A lone arginine, set in a short helix among proline, leucine, valine and alanine, was the most distinctive residue of this site on a flavin reductase like domain-containing protein from an unclassified Streptomyces. A nearby loop carried another proline and a lysine.

Target sequence: MHGDSTSIAVQDHVTPDSFRSAVGTFCTGLTVLSAVGPKGPVGFTCQAFSSLSLDPPRILVCPGRTSTTWPLIRVAGRFCVNVLAEDQTALSRLFARPGGDKYAGVGWSCPPGAPPRLDGACSWFECAIEAEFDAGDHTVVAARVLALDTAEDRKPLLYHRGRYASLSESTDGPV

Starting minibinder, 68 residues: MEYTLEELEKRYLEIAERKGISEEDIELIKELFEILKKEGQSDEELARRLVWLKDYLVRVMGFDEKDV

Folding the sequences together gives this model.
């Protein structure tokens, strides 16, 4: 009983808004997925990232079905996960928008035979797509990690309740 | 393979126009074929990419399975 002023019969409690609100309490990092596209590098901001397996090394990402960038990455078969750092909110916004040359004025490099990677991230995962499963308005993509790198000094960009956030100081020190 | 990639692209674009698929999605089909044509991939990798593309056209763009 949530104190709704209208007296109603039991209704569907899960609406898009209530689902978004509840999921938003689970703080996450943010990523940009980057790949070689038909007219140069492509990419988009992706919140749905997780480790999946240590042996073999795998991650998952969950692109939206209506993404016009994910099909380009999917056909290419290879992409980089760029785990964003706390000072990369502008990069996150840029790669969340449709269209345009997102890479103009962005620091990136593309090692031979590898997908492009964005400068200044916390870490980079070079991935090869292994599977994609239907999951409603998104798919679940499993990918093998072929190479990775970590910038030890970088603090992550966080996303919580639909807003960017940063880590605070640790109160307890190392576990 | 019965069709070249150019012939397959033409066929899918004709189907897309007949079905009234949006100009944005038509452009996406063209871009996907640009990737397929540019890459020096193995025959096996191309085949896997084509299987995914055919499934995408049916599942997301509403093509009939018989047409892909």
């Amino acid at each position: 009983m949530h104190g709704d002023s209208t007296s109603i019969a039991v209704q569907d409690h899960v609406t898009p808004d209530s689902f978004r609100s509840a999921v938003g309490t689970f703080c996450t990092g943010l990523t940009v997925l980057s790949a070689v596209g038909p007219k140069g590098p492509v990419g988009f901001t992706c919140q749905a990232f997780s480790s999946l397996s240590l042996d073999p090394p795998r991650i998952l990402v969950c692109p939206g079905r209506t993404s016009t960038t994910w099909p380009l990455i999917r056909v290419a078969g290879r992409f980089c996960v760029n785990v964003l750092a706390e000072d990369q909110t502008a990069l996150s916004r840029l790669f969340a928008r449709p269209g345009g040359d997102k890479y103009a004025g962005v620091g990136w490099s593309c090692p031979p035979g590898a997908p492009p990677r964005l400068d200044g991230a916390c870490s980079w995962f070079e991935c090869a797509i292994e599977a994609e499963f239907d999951a409603g308005d998104h798919t679940v993509v499993a990918a093998r990690v072929l190479a990775l790198d970590t910038a030890e000094d970088r603090k992550p960009l966080l996303y919580h309740r639909g807003r960017y956030a940063s880590l605070s100081e640790s109160t307890d020190g190392p576990v | 393979m019965e069709y070249t990639l150019e012939e397959l692209e033409k066929r899918y674009l004709e189907i897309a126009e007949r079905k009234g698929i949006s100009e944005e999605d038509i452009e996406l089909i063209k871009e996907l074929f640009e990737i397929l044509k540019k890459e020096g991939q193995s025959d096996e990798e191309l085949a896997r990419r084509l299987v995914w593309l055919k499934d995408y056209l049916v599942r997301v763009m509403g093509f009939d399975e018989k047409d892909v």

All structures were models, and whether a change strengthened, weakened or maintained binding was decided by calculation, not measurement. Each round was built on and compared with the working design, the best so far.

The first round tried I35Q in the binder's second helix, and the predicted effect was negative. Neither the start nor the variant had a reliable placement on the target, so no contacts could explain the result.

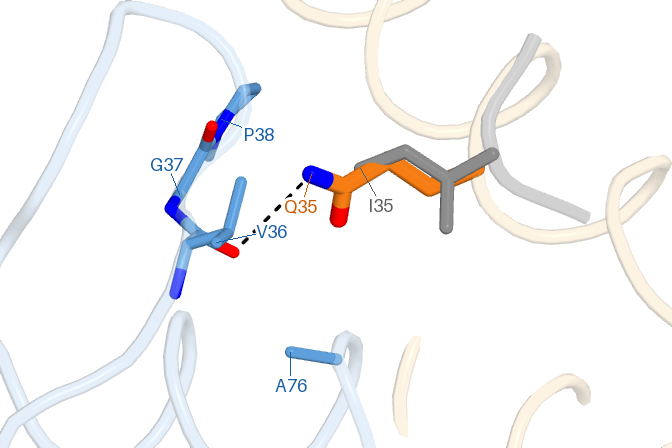
I35Q near target V36, G37, P38 and A76, with the old binder laid onto the new pose, the old side chain gray, the new one orange and target residues blue. Dashes in these pictures mark polar contacts in a single prediction; some don't hold up in repeat predictions, and the text doesn't count them.

E31D, in the same helix, was favored by the calculation. The binder now took up a definite position, with D31 resting against target P38 and forming a salt bridge with target K39. Aspartate keeps the charge of glutamate on a shorter, less flexible side chain, which may have suited the close approach to this loop. D31 was carried forward.

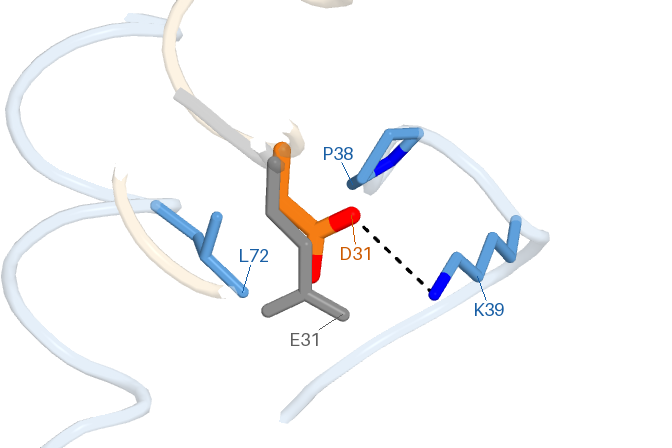
E31D with target P38, K39 and L72.

D31T and I35V together were predicted to bind far worse, and the binder's placement became uncertain. Threonine gave up the charge that had paired with target K39, while valine shortened a side chain that had reached target P38, L72 and V75. Both also branch close to the backbone, which is awkward in a helix. Either replacement could have been responsible.

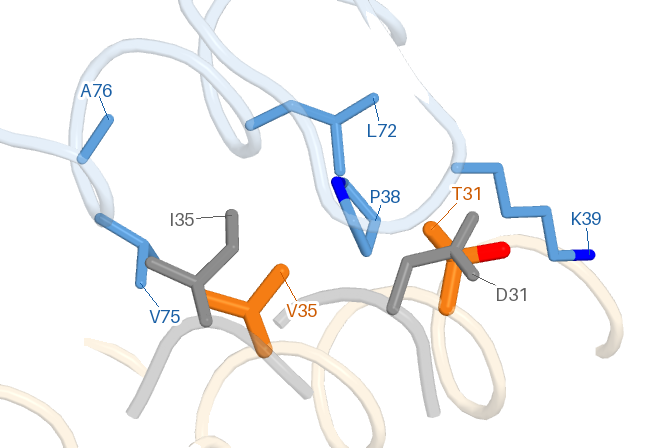
D31T and I35V with target P38, K39, L72, V75 and A76.

The calculation strongly disfavored L32D. The binder's leucine had lain against target P71, L72 and V75, and with aspartate no dependable pose remained. A carboxylate on this nonpolar patch would lose water without finding a partner, the likely cause of the penalty.

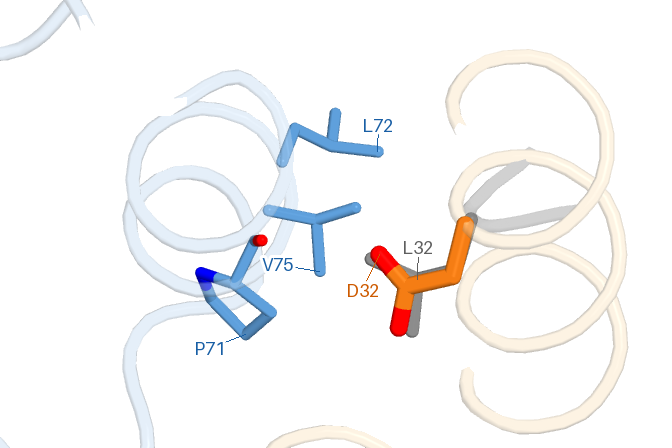
L32D laid onto the earlier design's pose, with target P71, L72 and V75.

W52R, in the binder's third helix, had a large positive predicted effect. Tryptophan had covered target P71, R74 and V75 and hydrogen-bonded to target E132, whereas arginine touched only V75. The gains came around it: binder R49 reached target A76, binder L53 met V75, and binder D55 formed a salt bridge with R74. Meanwhile, the second helix lost its D31 salt bridge, the L32 contact with target P71 and the I35 contact with V75. Removing the bulky ring probably let the third helix settle more fully against the target. R52 joined the working design.

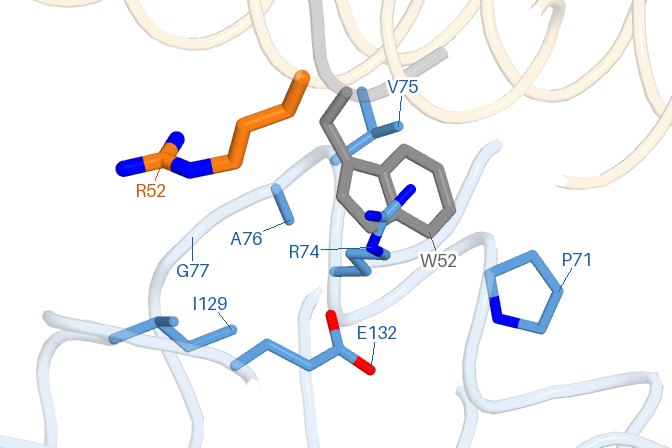
W52R with target P71, R74, V75, A76 and E132.

I35E was predicted to bind much worse. Isoleucine had sat between P38 in the target's loop and L72 and A76 in its helix, and the glutamate variant could not be placed with confidence. Together with the earlier glutamine, this suggested that the position needed a nonpolar side chain.

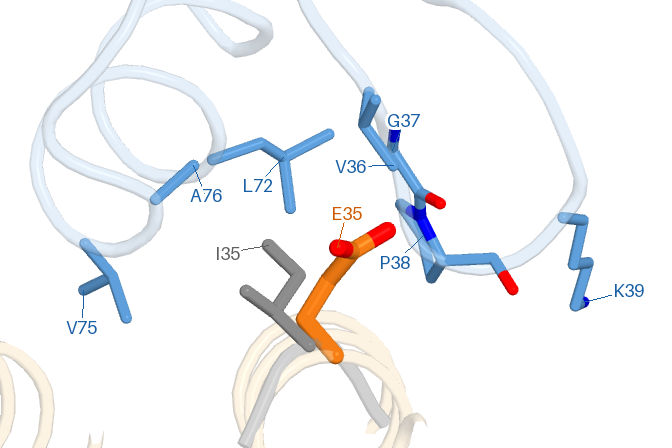
I35E laid onto the earlier design's pose, with target P38, L72, V75 and A76.

The next round combined D31V with L32W, and the predicted effect was strongly negative. Binder D31 had touched target P38, and binder L32 had touched L72 and V75, but the variant had no clear binding position. Tryptophan may have been too large for the leucine's space, or valine a poor substitute for aspartate; the pair could not distinguish these explanations.

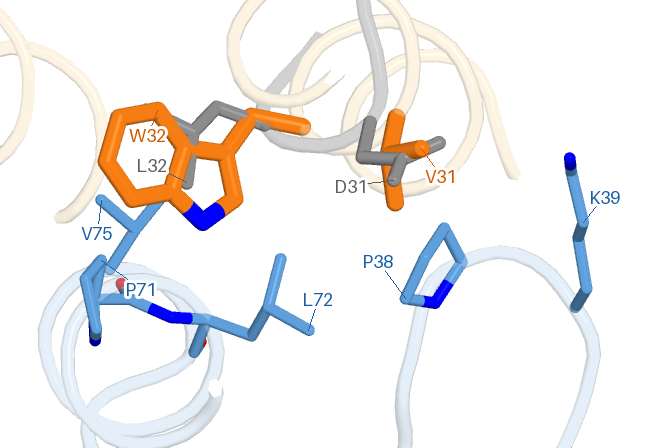
D31V and L32W laid onto the earlier design's pose, with target P38, K39, L72 and V75.

K38A, in a binder loop, left predicted binding about the same. The lysine had hydrogen-bonded to the backbone of target G37 and leaned on target P38. Alanine made no lasting contact, while binder I35 regained target V75. The lysine's contacts were apparently worth little or easily offset, and the working design kept K38.

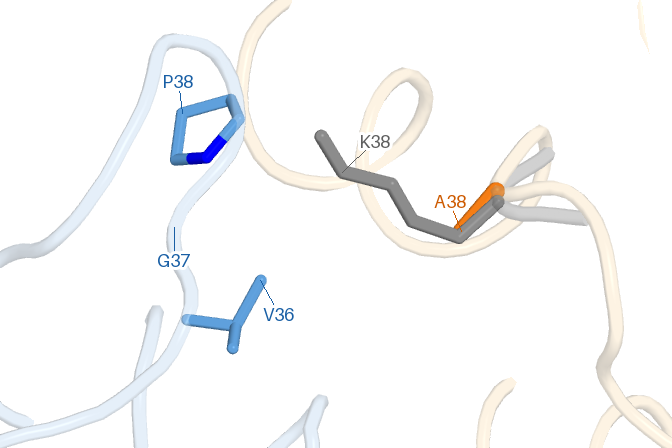
K38A with target V36, G37 and P38.

L36Y with D55Q was heavily disfavored by the calculation, which no longer settled on a pose. Binder L36 had only grazed target V75, and binder D55 had paired with target R74. The larger tyrosine might have crowded the interface or disturbed the binder's own core, and glutamine removed the charge needed for a salt bridge. Their separate effects were unknown.

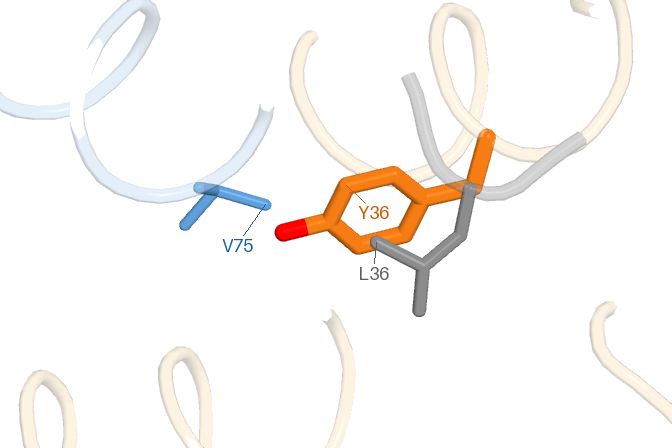
L36Y laid onto the earlier design's pose, with target V75.

For R52K, the predicted effect was roughly neutral. Where arginine had touched only target V75, lysine also lay against R74, made a hydrogen bond with it involving the backbone, and formed a salt bridge with target E132. The binder's D31 salt bridge and the I35 contact with V75 returned too. However, lysine brought its positive charge close to R74, and binder L53 lost V75. These changes may have cancelled out, and R52 stayed.

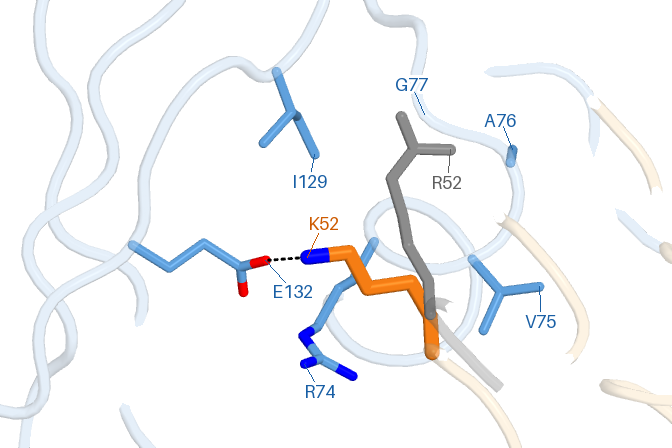
R52K with target R74, V75 and E132.

K38E made little difference to predicted binding. Like alanine, glutamate gave up the lysine's contacts with target G37 and P38. Elsewhere, binder D31 paired with target K39, binder I35 met target V75 and binder R52 reached target R74. Tolerance of a reversed charge supported the idea that this loop position was peripheral. The replacement was not kept.

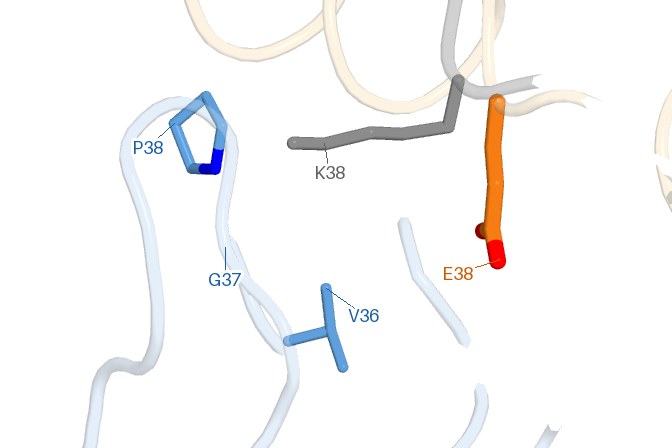
K38E with target V36, G37 and P38.

D55N was predicted to bind worse. The aspartate's salt bridge with target R74 disappeared, and asparagine found no stable contact in its place. Since the two side chains are nearly the same size, the missing negative charge was the probable cause.

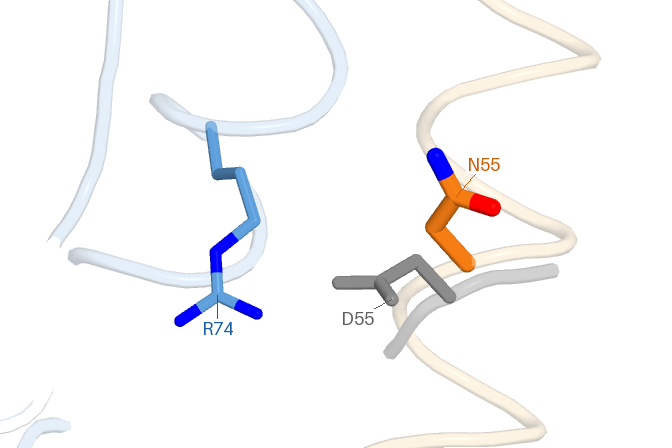
D55N with target R74.

The calculation favored D55E combined with Y56H. Glutamate kept the negative charge but made no persistent contact, so the salt bridge with target R74 was again lost. Tyrosine had rested on target P71 and R74; the smaller histidine stayed on P71 and hydrogen-bonded to R74. That bond may have compensated, and E55 may still have attracted the arginine from a distance, but neither replacement was tested alone. Both entered the working design.

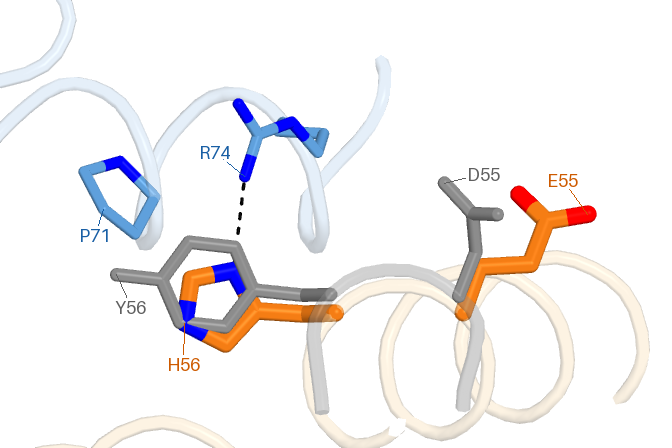
D55E and Y56H with target P71 and R74.

E34Y with R52F had a large negative predicted effect. Tyrosine touched target P38 as glutamate had, while phenylalanine spread beyond V75 onto target P71 and R74, much like the original tryptophan. The binder shifted, restoring the D31 salt bridge, the L32 contact with P71 and the I35 contact with V75. Binder I35 lost target A76, and binder K38 lost its hydrogen bonds to the backbone of target G37 and P38. A ring at 52 seemed again to promote a less favorable seating, although E34Y could have contributed.

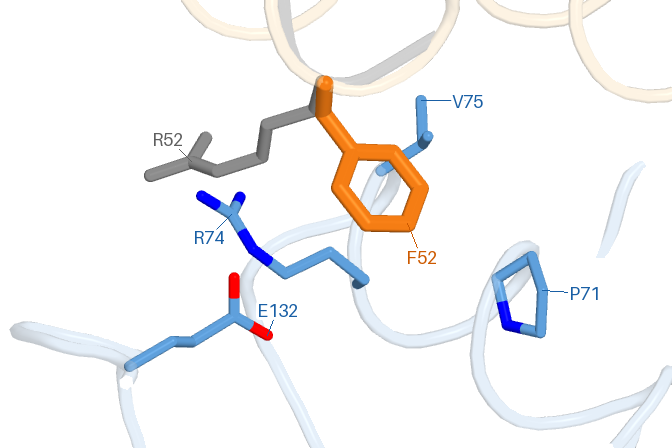
R52F with target P71, R74, V75 and E132, the old binder laid onto the new pose.

L53M was disfavored by the calculation. Binder residue 53 touched target V75 as either leucine or methionine, so the contacts did not explain the loss. Methionine's greater flexibility was one possible cost.

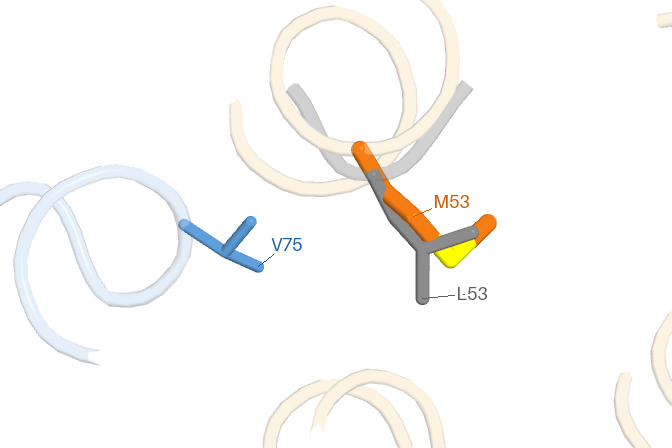
L53M with target V75.

The best design overall carried E31D, W52R, D55E and Y56H. It was predicted to bind far better than the start, with a confidently modelled interface.

Final sequence: MEYTLEELEKRYLEIAERKGISEEDIELIKDLFEILKKEGQSDEELARRLVRLKEHLVRVMGFDEKDV

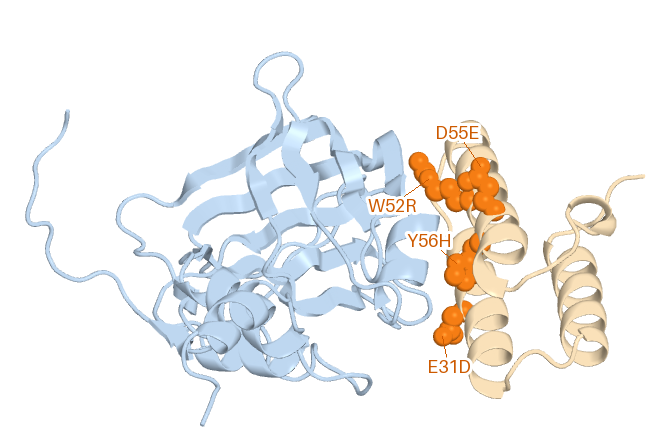
The whole final complex, with the target pale blue, the binder pale orange and side chains that differ from the start as orange spheres.

For this target, the predictions favored a binder that covered P38, P71, L72, V75 and A76 with medium-sized aliphatic side chains. Binder L32, I35 and L53 did this, along with the untested L28, while R49, also untested, touched V75 and A76 and hydrogen-bonded to the A76 backbone. Beside target P38, aspartate was preferred at binder position 31, even though its salt bridge came and went. Position 52 did best with a flexible arginine or lysine. Target R74 was best served by an acidic residue at binder position 55, with glutamate there and a hydrogen-bonding histidine at 56 the favored pair. Binder position 38 was permissive.

The predictions argued against acidic side chains at binder positions 32 and 35, glutamine at 35, a neutral amide at 55, methionine at 53 and aromatic bulk at 52. Large rings at 32, 34 and 36 appeared only in disfavored pairs, so the case against them was less certain.